# An antibody Fv against ribosomal protein uS17

The target, bacterial small ribosomal subunit protein uS17: MTAEISSKLHHRVIGIVVSHKPQKTAVVKVVNQIVHPKYKKRYTIYSKYSAHDPNNICKEGDKVEIIPSKPFSKTKRFAVVRVIE

The starting antibody Fv: VH: DVQLQESGPSLVKPSQTLSLTCSVTGDPSALFQWSWIRKFPGNRLEYMGYVNLYGYIEYNPSLKSRISITRDTSKNQYYLDLNSVTTEDTATYYCANLARSYWGQGTLVTVSA VL: DIVLTQSPATLSVTPGNSVSLSCRASQSVQDFLHWYQQKSHESPRLLIKAASTLMSGIPSRFSGSGSGTDFTLSINSVETEDFGMYFCQQPLFSPTTFGGGTKLEIK

Modelled complex:
């Protein structure tokens, strides 16, 4: 119930698990392409997020969906909600 | 090695609630989420929604007012309720883990007076 | 919702010939496109994940290609066991969607 309620208003982000060295934490790399409004050239931006994975289900290489959650630490502010592939 | 099995009534009357159970056996310890998908008589597949290991739920917006997916992790069972059914809900219903491609065998539910 | 349009709806082929099945997405799904086979009275079986990755146990005559919005499933030298329905699926956007299917049948 509680997790169901908290998911209704959050943005979803898709990325690839690049590390699971910390227990219960998946480090997820998100790749975004942005078109510069002035130069019309595509730029690639890489972001890494620490996402909560309390049962250590994720493996490196998994494509996952993460959502913002309450902070677990200064850097762990996301949770894994779905393994895509 | 994981097996999924759908169970429930094969005939439901219009306006009633269609209720199905997905039972998971074998070693599901690496599985994180369970989805319901249905196939209509014309071979159209419709994703209905999923529930994950932590109770996070997402529904197809087309069904949002009528669908409920719940779980009992102690029994490794996952449930589908579809309220206020009509004959257009006649379909074969599958439970699945889409990420790892485990599918139940499917159960045909006919909605008829 | 992301619409996946499969063509043709029905494809008649003589065993031994090769075929290609098309799936088009209404907006880019990157490489997040899966191909399923479903034979009569069976559950769907995943053939190709992520546009081009052949699943273990699937014959090498199956292959997938494409990215973005245009995807193709190819079957070299169709065998009698290959007849049935083929569906594409995108897992990237919520809700997950399936294509309308292509029926592969004997000519």

The site centers on the target strand from V80 to E85, with R12, I14, K63 and the loop around P54 nearby. Residues are numbered sequentially along each chain, not by an antibody convention. Every structure and change in binding here is a prediction, not a measurement.

## The heavy-chain loops and the edges of the site

Q: In trial 1, heavy-chain Y56 rests on target I67 and V81, and light-chain F32 on target K63, I84 and E85. Would heavy-chain Y56F/light-chain F32A change predicted binding?

A: No, essentially not. F56 meets target I5, R12 and V81, while A32 only grazes K63 and E85. The lost hydroxyl and ring seem dispensable, unless the effects cancel.

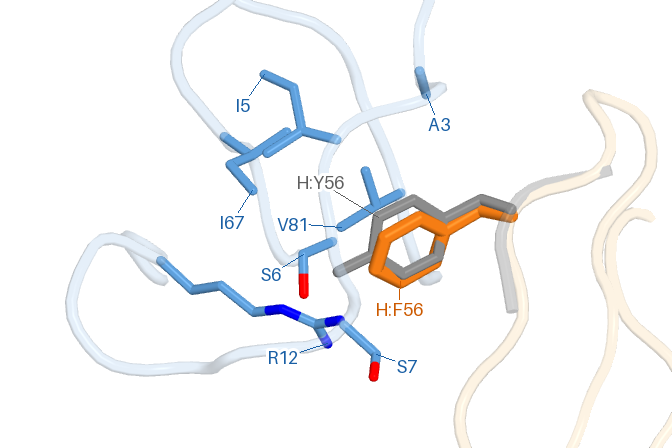
Heavy-chain Y56F near target I5, R12, I67 and V81, with the old side chain gray, the new one orange and the target blue. In every panel, a dashed line is a polar contact in that particular model; a bond that most other predictions lack is treated as absent in the text.

Q: In trial 2, heavy-chain Y50 lies against target R82 and hydrogen-bonds to the V81 backbone, while heavy-chain L53 touches target N55. Could you tell me whether Y50K/L53Y improves predicted affinity?

A: No, it drops, and no reliable pose emerges. Lysine beside R82 may be repelled, but either replacement could be responsible.

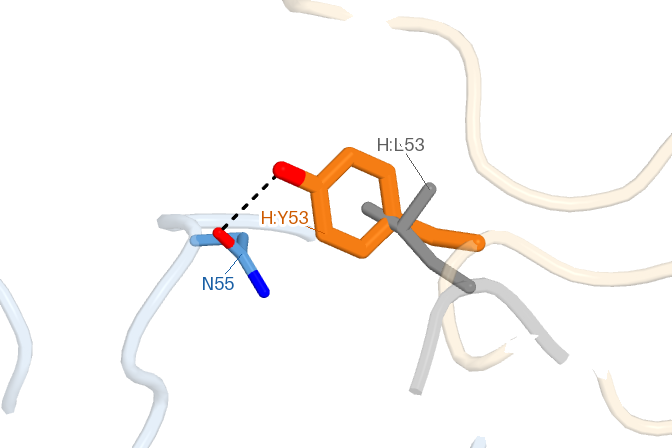
Heavy-chain L53Y beside target N55.

Q: In trial 3, heavy-chain S29 just brushes target I57. Is S29G expected to improve, impair or maintain binding?

A: It likely maintains it. Glycine is equally peripheral, so little seems to be at stake.

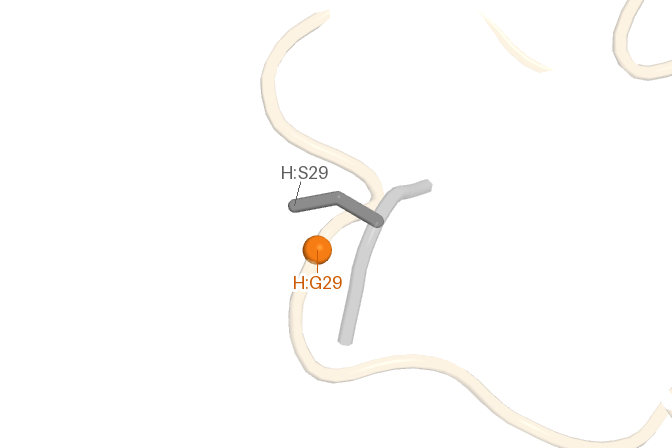
Heavy-chain S29G, with no target residue near enough to draw.

Q: In trial 4, heavy-chain Q33 contacts target R82 and hydrogen-bonds to the V83 backbone. Would Q33P be preferred for engaging the target?

A: No, the starting design is predicted to bind far better, and the variant has no dependable pose. Proline cannot donate a hydrogen bond and may distort the loop.

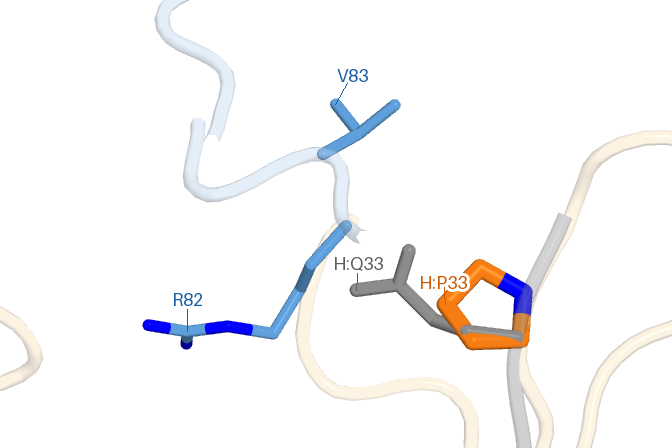
Heavy-chain Q33P, laid onto the earlier design's pose, beside target R82 and V83.

Q: In trial 5, heavy-chain Y56 covers target I67 and V81, and heavy-chain A99 sits against target V83. Would Y56Q/A99M alter modelled binding?

A: Yes, it is far weaker, and the pose is uncertain. Glutamine may cover the nonpolar patch poorly, or methionine may crowd V83; this trial cannot separate them.

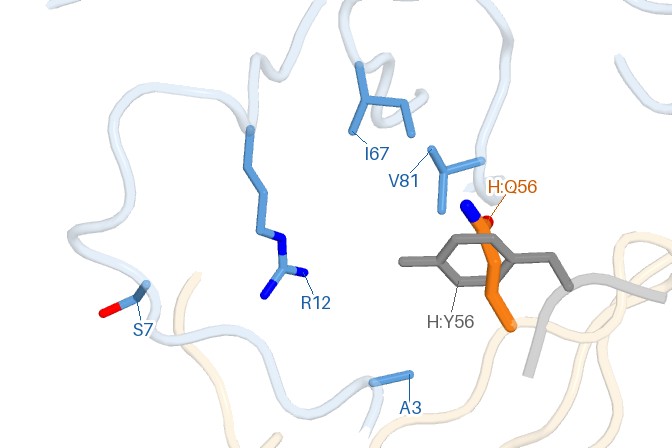
Heavy-chain Y56Q near target R12, I67 and V81.

Q: In trial 6, heavy-chain Y54 leans on target P54. Does Y54R raise computed affinity?

A: No, it falls, with no trustworthy pose. Aromatic rings stack well on proline, and a flexible, charged side chain probably substitutes poorly.

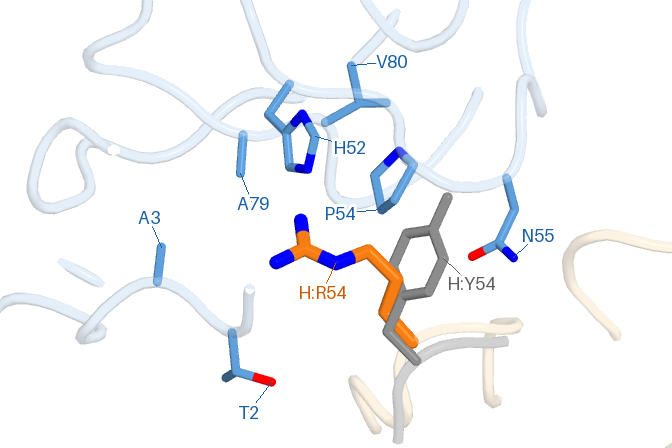
Heavy-chain Y54R near target P54, N55 and V80.

## The target's arginines and the P54 loop

Q: In trial 7, light-chain S94 hardly reaches target R12. What would you estimate S94K does to binding?

A: It likely leaves it unchanged. K94 forms a salt bridge with target E65, a gain perhaps offset by the positive R12 nearby.

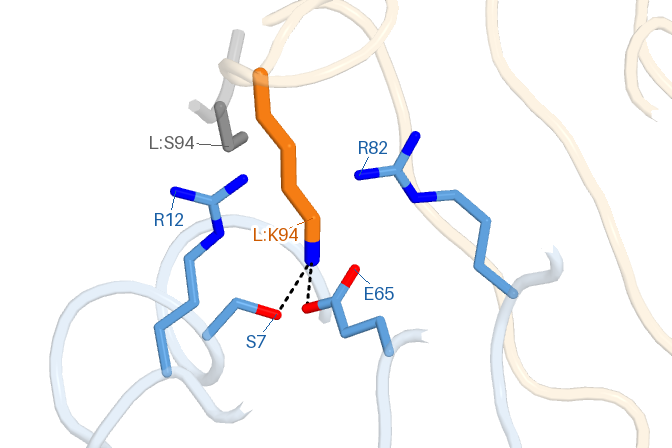
Light-chain S94K near target R12, E65 and R82.

Q: Trial 8 returns to heavy-chain Y54, against target P54. Would Y54K be favored over the best design so far?

A: No, the tyrosine version is predicted to bind better, and the variant cannot be placed confidently. As with arginine, losing the ring or adding positive charge may be the cause.

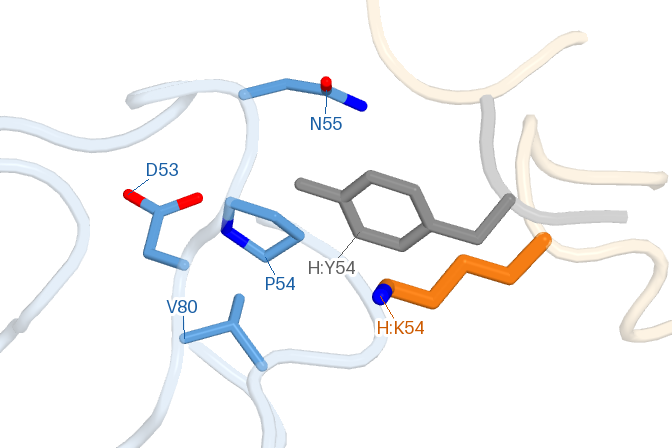
Heavy-chain Y54K near target D53, P54, N55 and V80.

Q: In trial 9, light-chain T96 only skims target R82. Would T96D make any difference to predicted binding?

A: Yes, it is stronger, and this becomes the best design so far. D96 forms salt bridges with target R12 and R82, plausibly offsetting their clustered charge. The pose shifts: the light-chain P91 and F93 backbones hydrogen-bond to target R12, light-chain K49 meets target E85, and heavy-chain Y50 loses its bond to target V81.

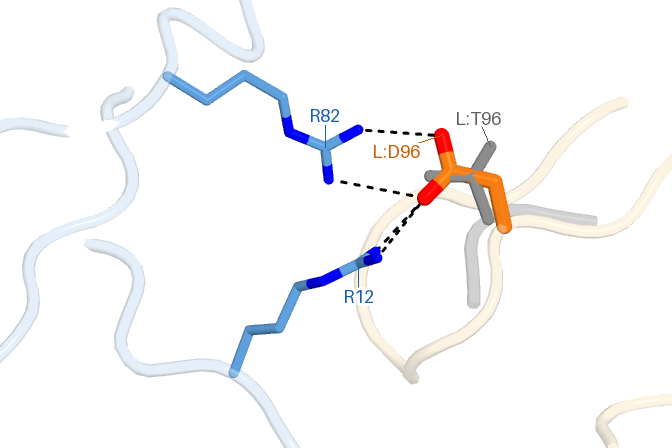
Light-chain T96D between target R12 and R82, with the old binder laid onto the new pose.

Q: In trial 10, heavy-chain S35 has no lasting target contact. Can you say whether S35F improves modelled affinity?

A: Yes, it improves, and S35F joins T96D in the best design so far. F35 settles against target R82, probably filling space with a ring that suits arginine's flat, charged end. The light-chain P91 backbone loses its bond to R82.

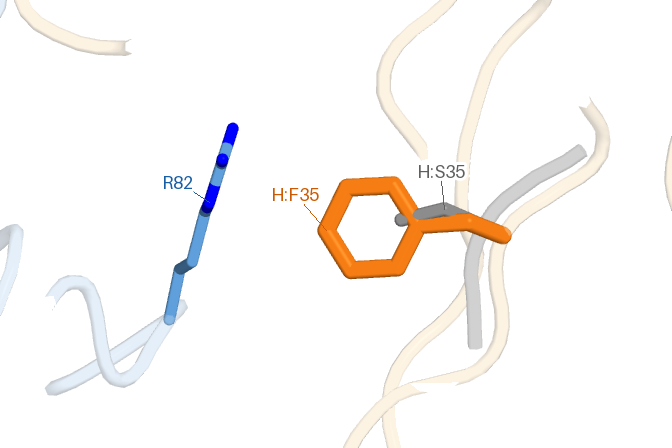
Heavy-chain S35F beside target R82.

Q: In trial 11, heavy-chain Y50 flanks target R82, while light-chain L92 touches target H11 and I14 and pairs backbones with R12. Is heavy-chain Y50E/light-chain L92K expected to help, hurt or preserve binding?

A: It likely hurts. E50 gains a salt bridge with R82, but K92 keeps only the backbone bond, and light-chain F32 and H34 leave target E85. Lost packing may outweigh the new charge pair, though neither replacement is tested alone.

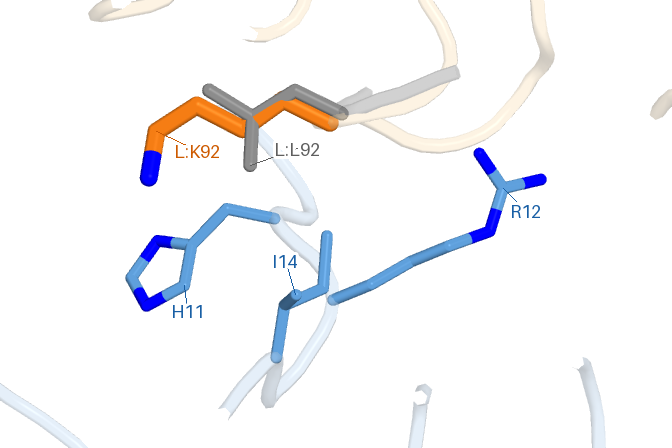
Light-chain L92K near target H11, R12 and I14.

## Along the V80–E85 strand

Q: In trial 12, heavy-chain Y56 still covers target I67 and V81. Would Y56H be preferred to the best design so far?

A: No, neither is predicted to bind better. H56 retains only the V81 contact, so a smaller ring appears sufficient.

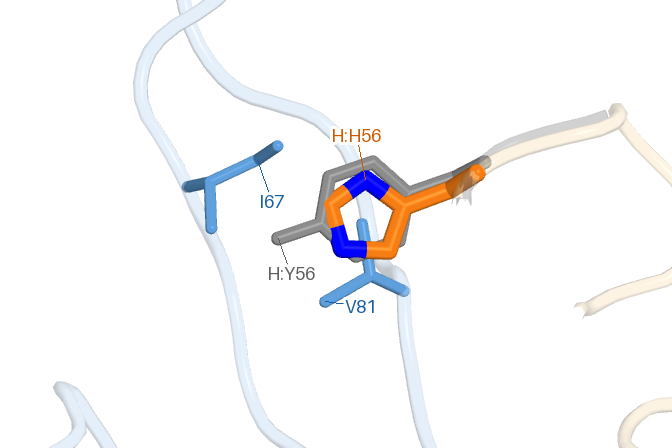
Heavy-chain Y56H near target I67 and V81.

Q: In trial 13, light-chain P91 touches target I84, and its backbone hydrogen-bonds to target R12. Would P91N shift computed binding?

A: No, not appreciably. N91 keeps both contacts and adds a bond to the I84 backbone, but light-chain F32 and H34 lose target E85, possibly an even trade.

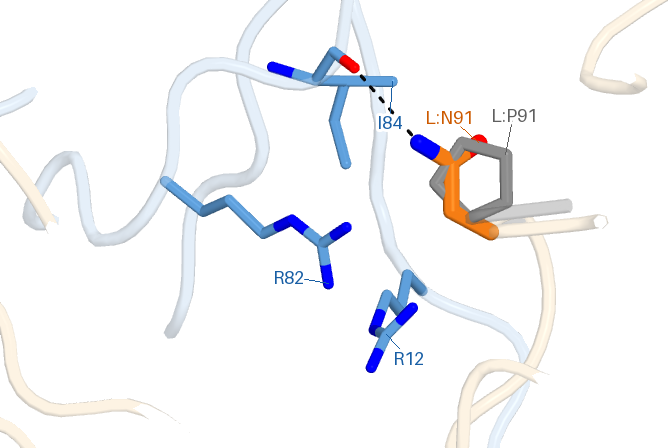
Light-chain P91N near target R12, R82 and I84.

Q: In trial 14, heavy-chain Q33 touches target R82 and V83, bonding to the V83 backbone, and heavy-chain L53 touches target N55. Does Q33D/L53H improve predicted affinity?

A: Yes, and both carry forward in the best design so far. D33 keeps the backbone bond, while H53 hydrogen-bonds to target D53 and N55 and nestles against P54 and I57. Nearby, heavy-chain F32 reaches target C58 and heavy-chain Y54 reaches target V80, although light-chain F32 leaves target I84 and E85. Histidine's polar ring seems suited to this loop, but the credit belongs to the pair.

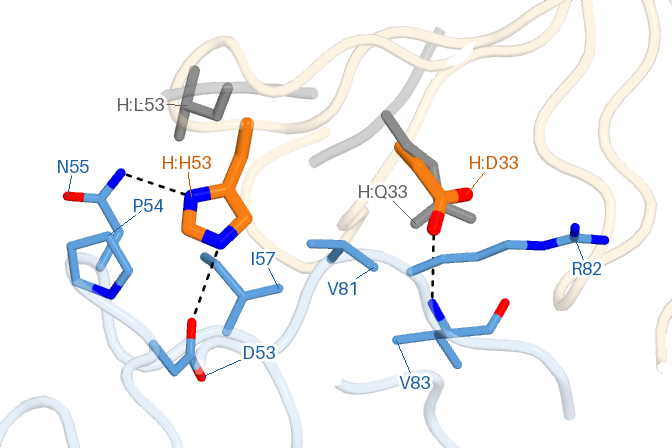
Heavy-chain Q33D/L53H near target D53, P54, N55, I57, R82 and V83.

Q: In trial 15, heavy-chain F32 spans target I57, C58 and V80 through V83. How would you expect F32V to affect binding?

A: It likely impairs it. V32 reaches only I57 and V83, and heavy-chain H53 loses target D53 and P54. Valine appears too small for this largely nonpolar surface.

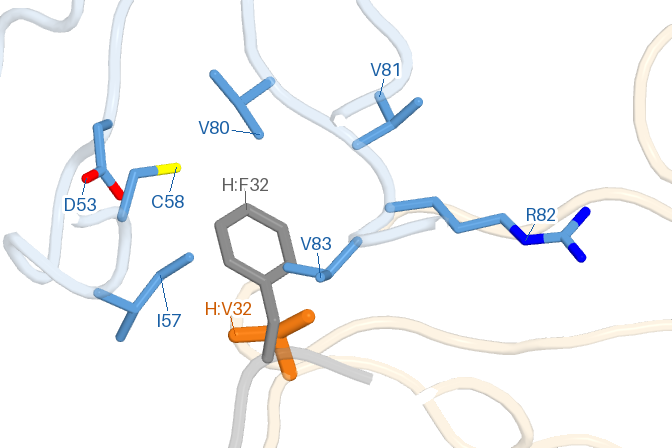
Heavy-chain F32V near target I57, C58 and V80 through V83.

Q: In trial 16, light-chain D31 now scarcely contacts target K63. Would D31E be the preferred binder?

A: No, the two are predicted to bind about equally. The longer E31 forms a salt bridge with K63, but such pairs may gain little when exposed to water.

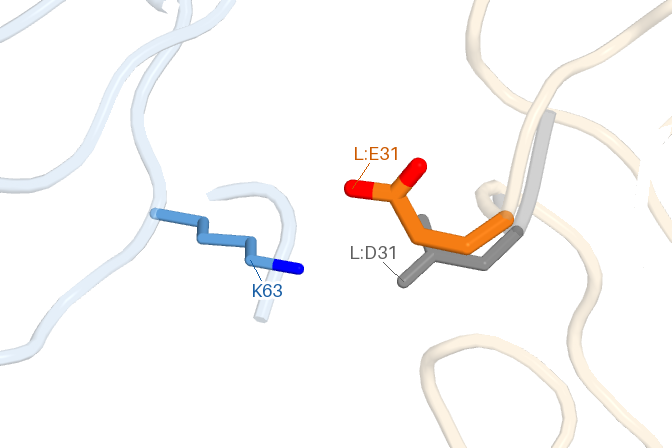
Light-chain D31E beside target K63.

Q: In trial 17, light-chain H34 rests against target E85. Would H34Y change modelled binding?

A: No, it stays about level. Y34 keeps the contact and adds a hydrogen bond to E85, which may merely replace a bond to water.

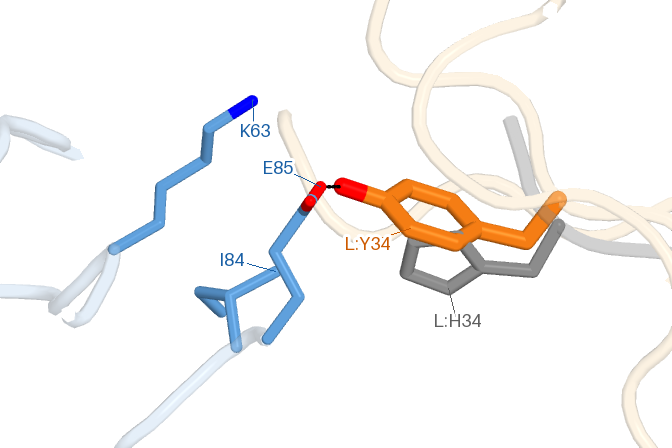
Light-chain H34Y near target K63, I84 and E85.

## The whole interface

The best design overall comes from trial 14 and carries heavy-chain Q33D/S35F/L53H and light-chain T96D. It is predicted to bind far better than the start, with a confidently modelled interface.

Its sequence: VH: DVQLQESGPSLVKPSQTLSLTCSVTGDPSALFDWFWIRKFPGNRLEYMGYVNHYGYIEYNPSLKSRISITRDTSKNQYYLDLNSVTTEDTATYYCANLARSYWGQGTLVTVSA VL: DIVLTQSPATLSVTPGNSVSLSCRASQSVQDFLHWYQQKSHESPRLLIKAASTLMSGIPSRFSGSGSGTDFTLSINSVETEDFGMYFCQQPLFSPDTFGGGTKLEIK

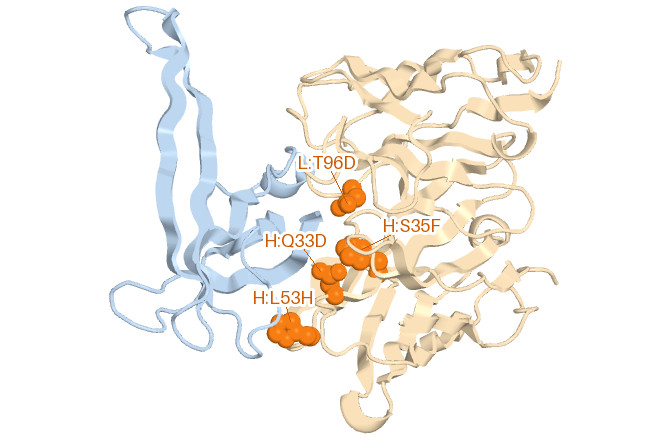
The final complex, with the target pale blue, the binder pale orange and side chains that differ from the start as orange spheres.

The predictions favor meeting target R12 and R82 with an acid at light-chain 96, and flanking R82 with a ring at heavy-chain 35. They favor a large aromatic at heavy-chain 32 over target I57, C58 and V80 through V83, and tyrosine at heavy-chain 54 against target P54. Heavy-chain D33 and H53 are favored together, bonding to the target's V83 backbone and D53–N55 loop respectively. Heavy-chain 56 tolerates several rings over target V81.

The predictions disfavor proline at heavy-chain 33, a small side chain such as valine at heavy-chain 32, and positive residues at heavy-chain 54. Heavy-chain Y50 and A99 and light-chain L92 are safest kept, although the evidence comes only from paired replacements. Extra polar contacts to target K63, E65 or E85 bring no clear predicted gain.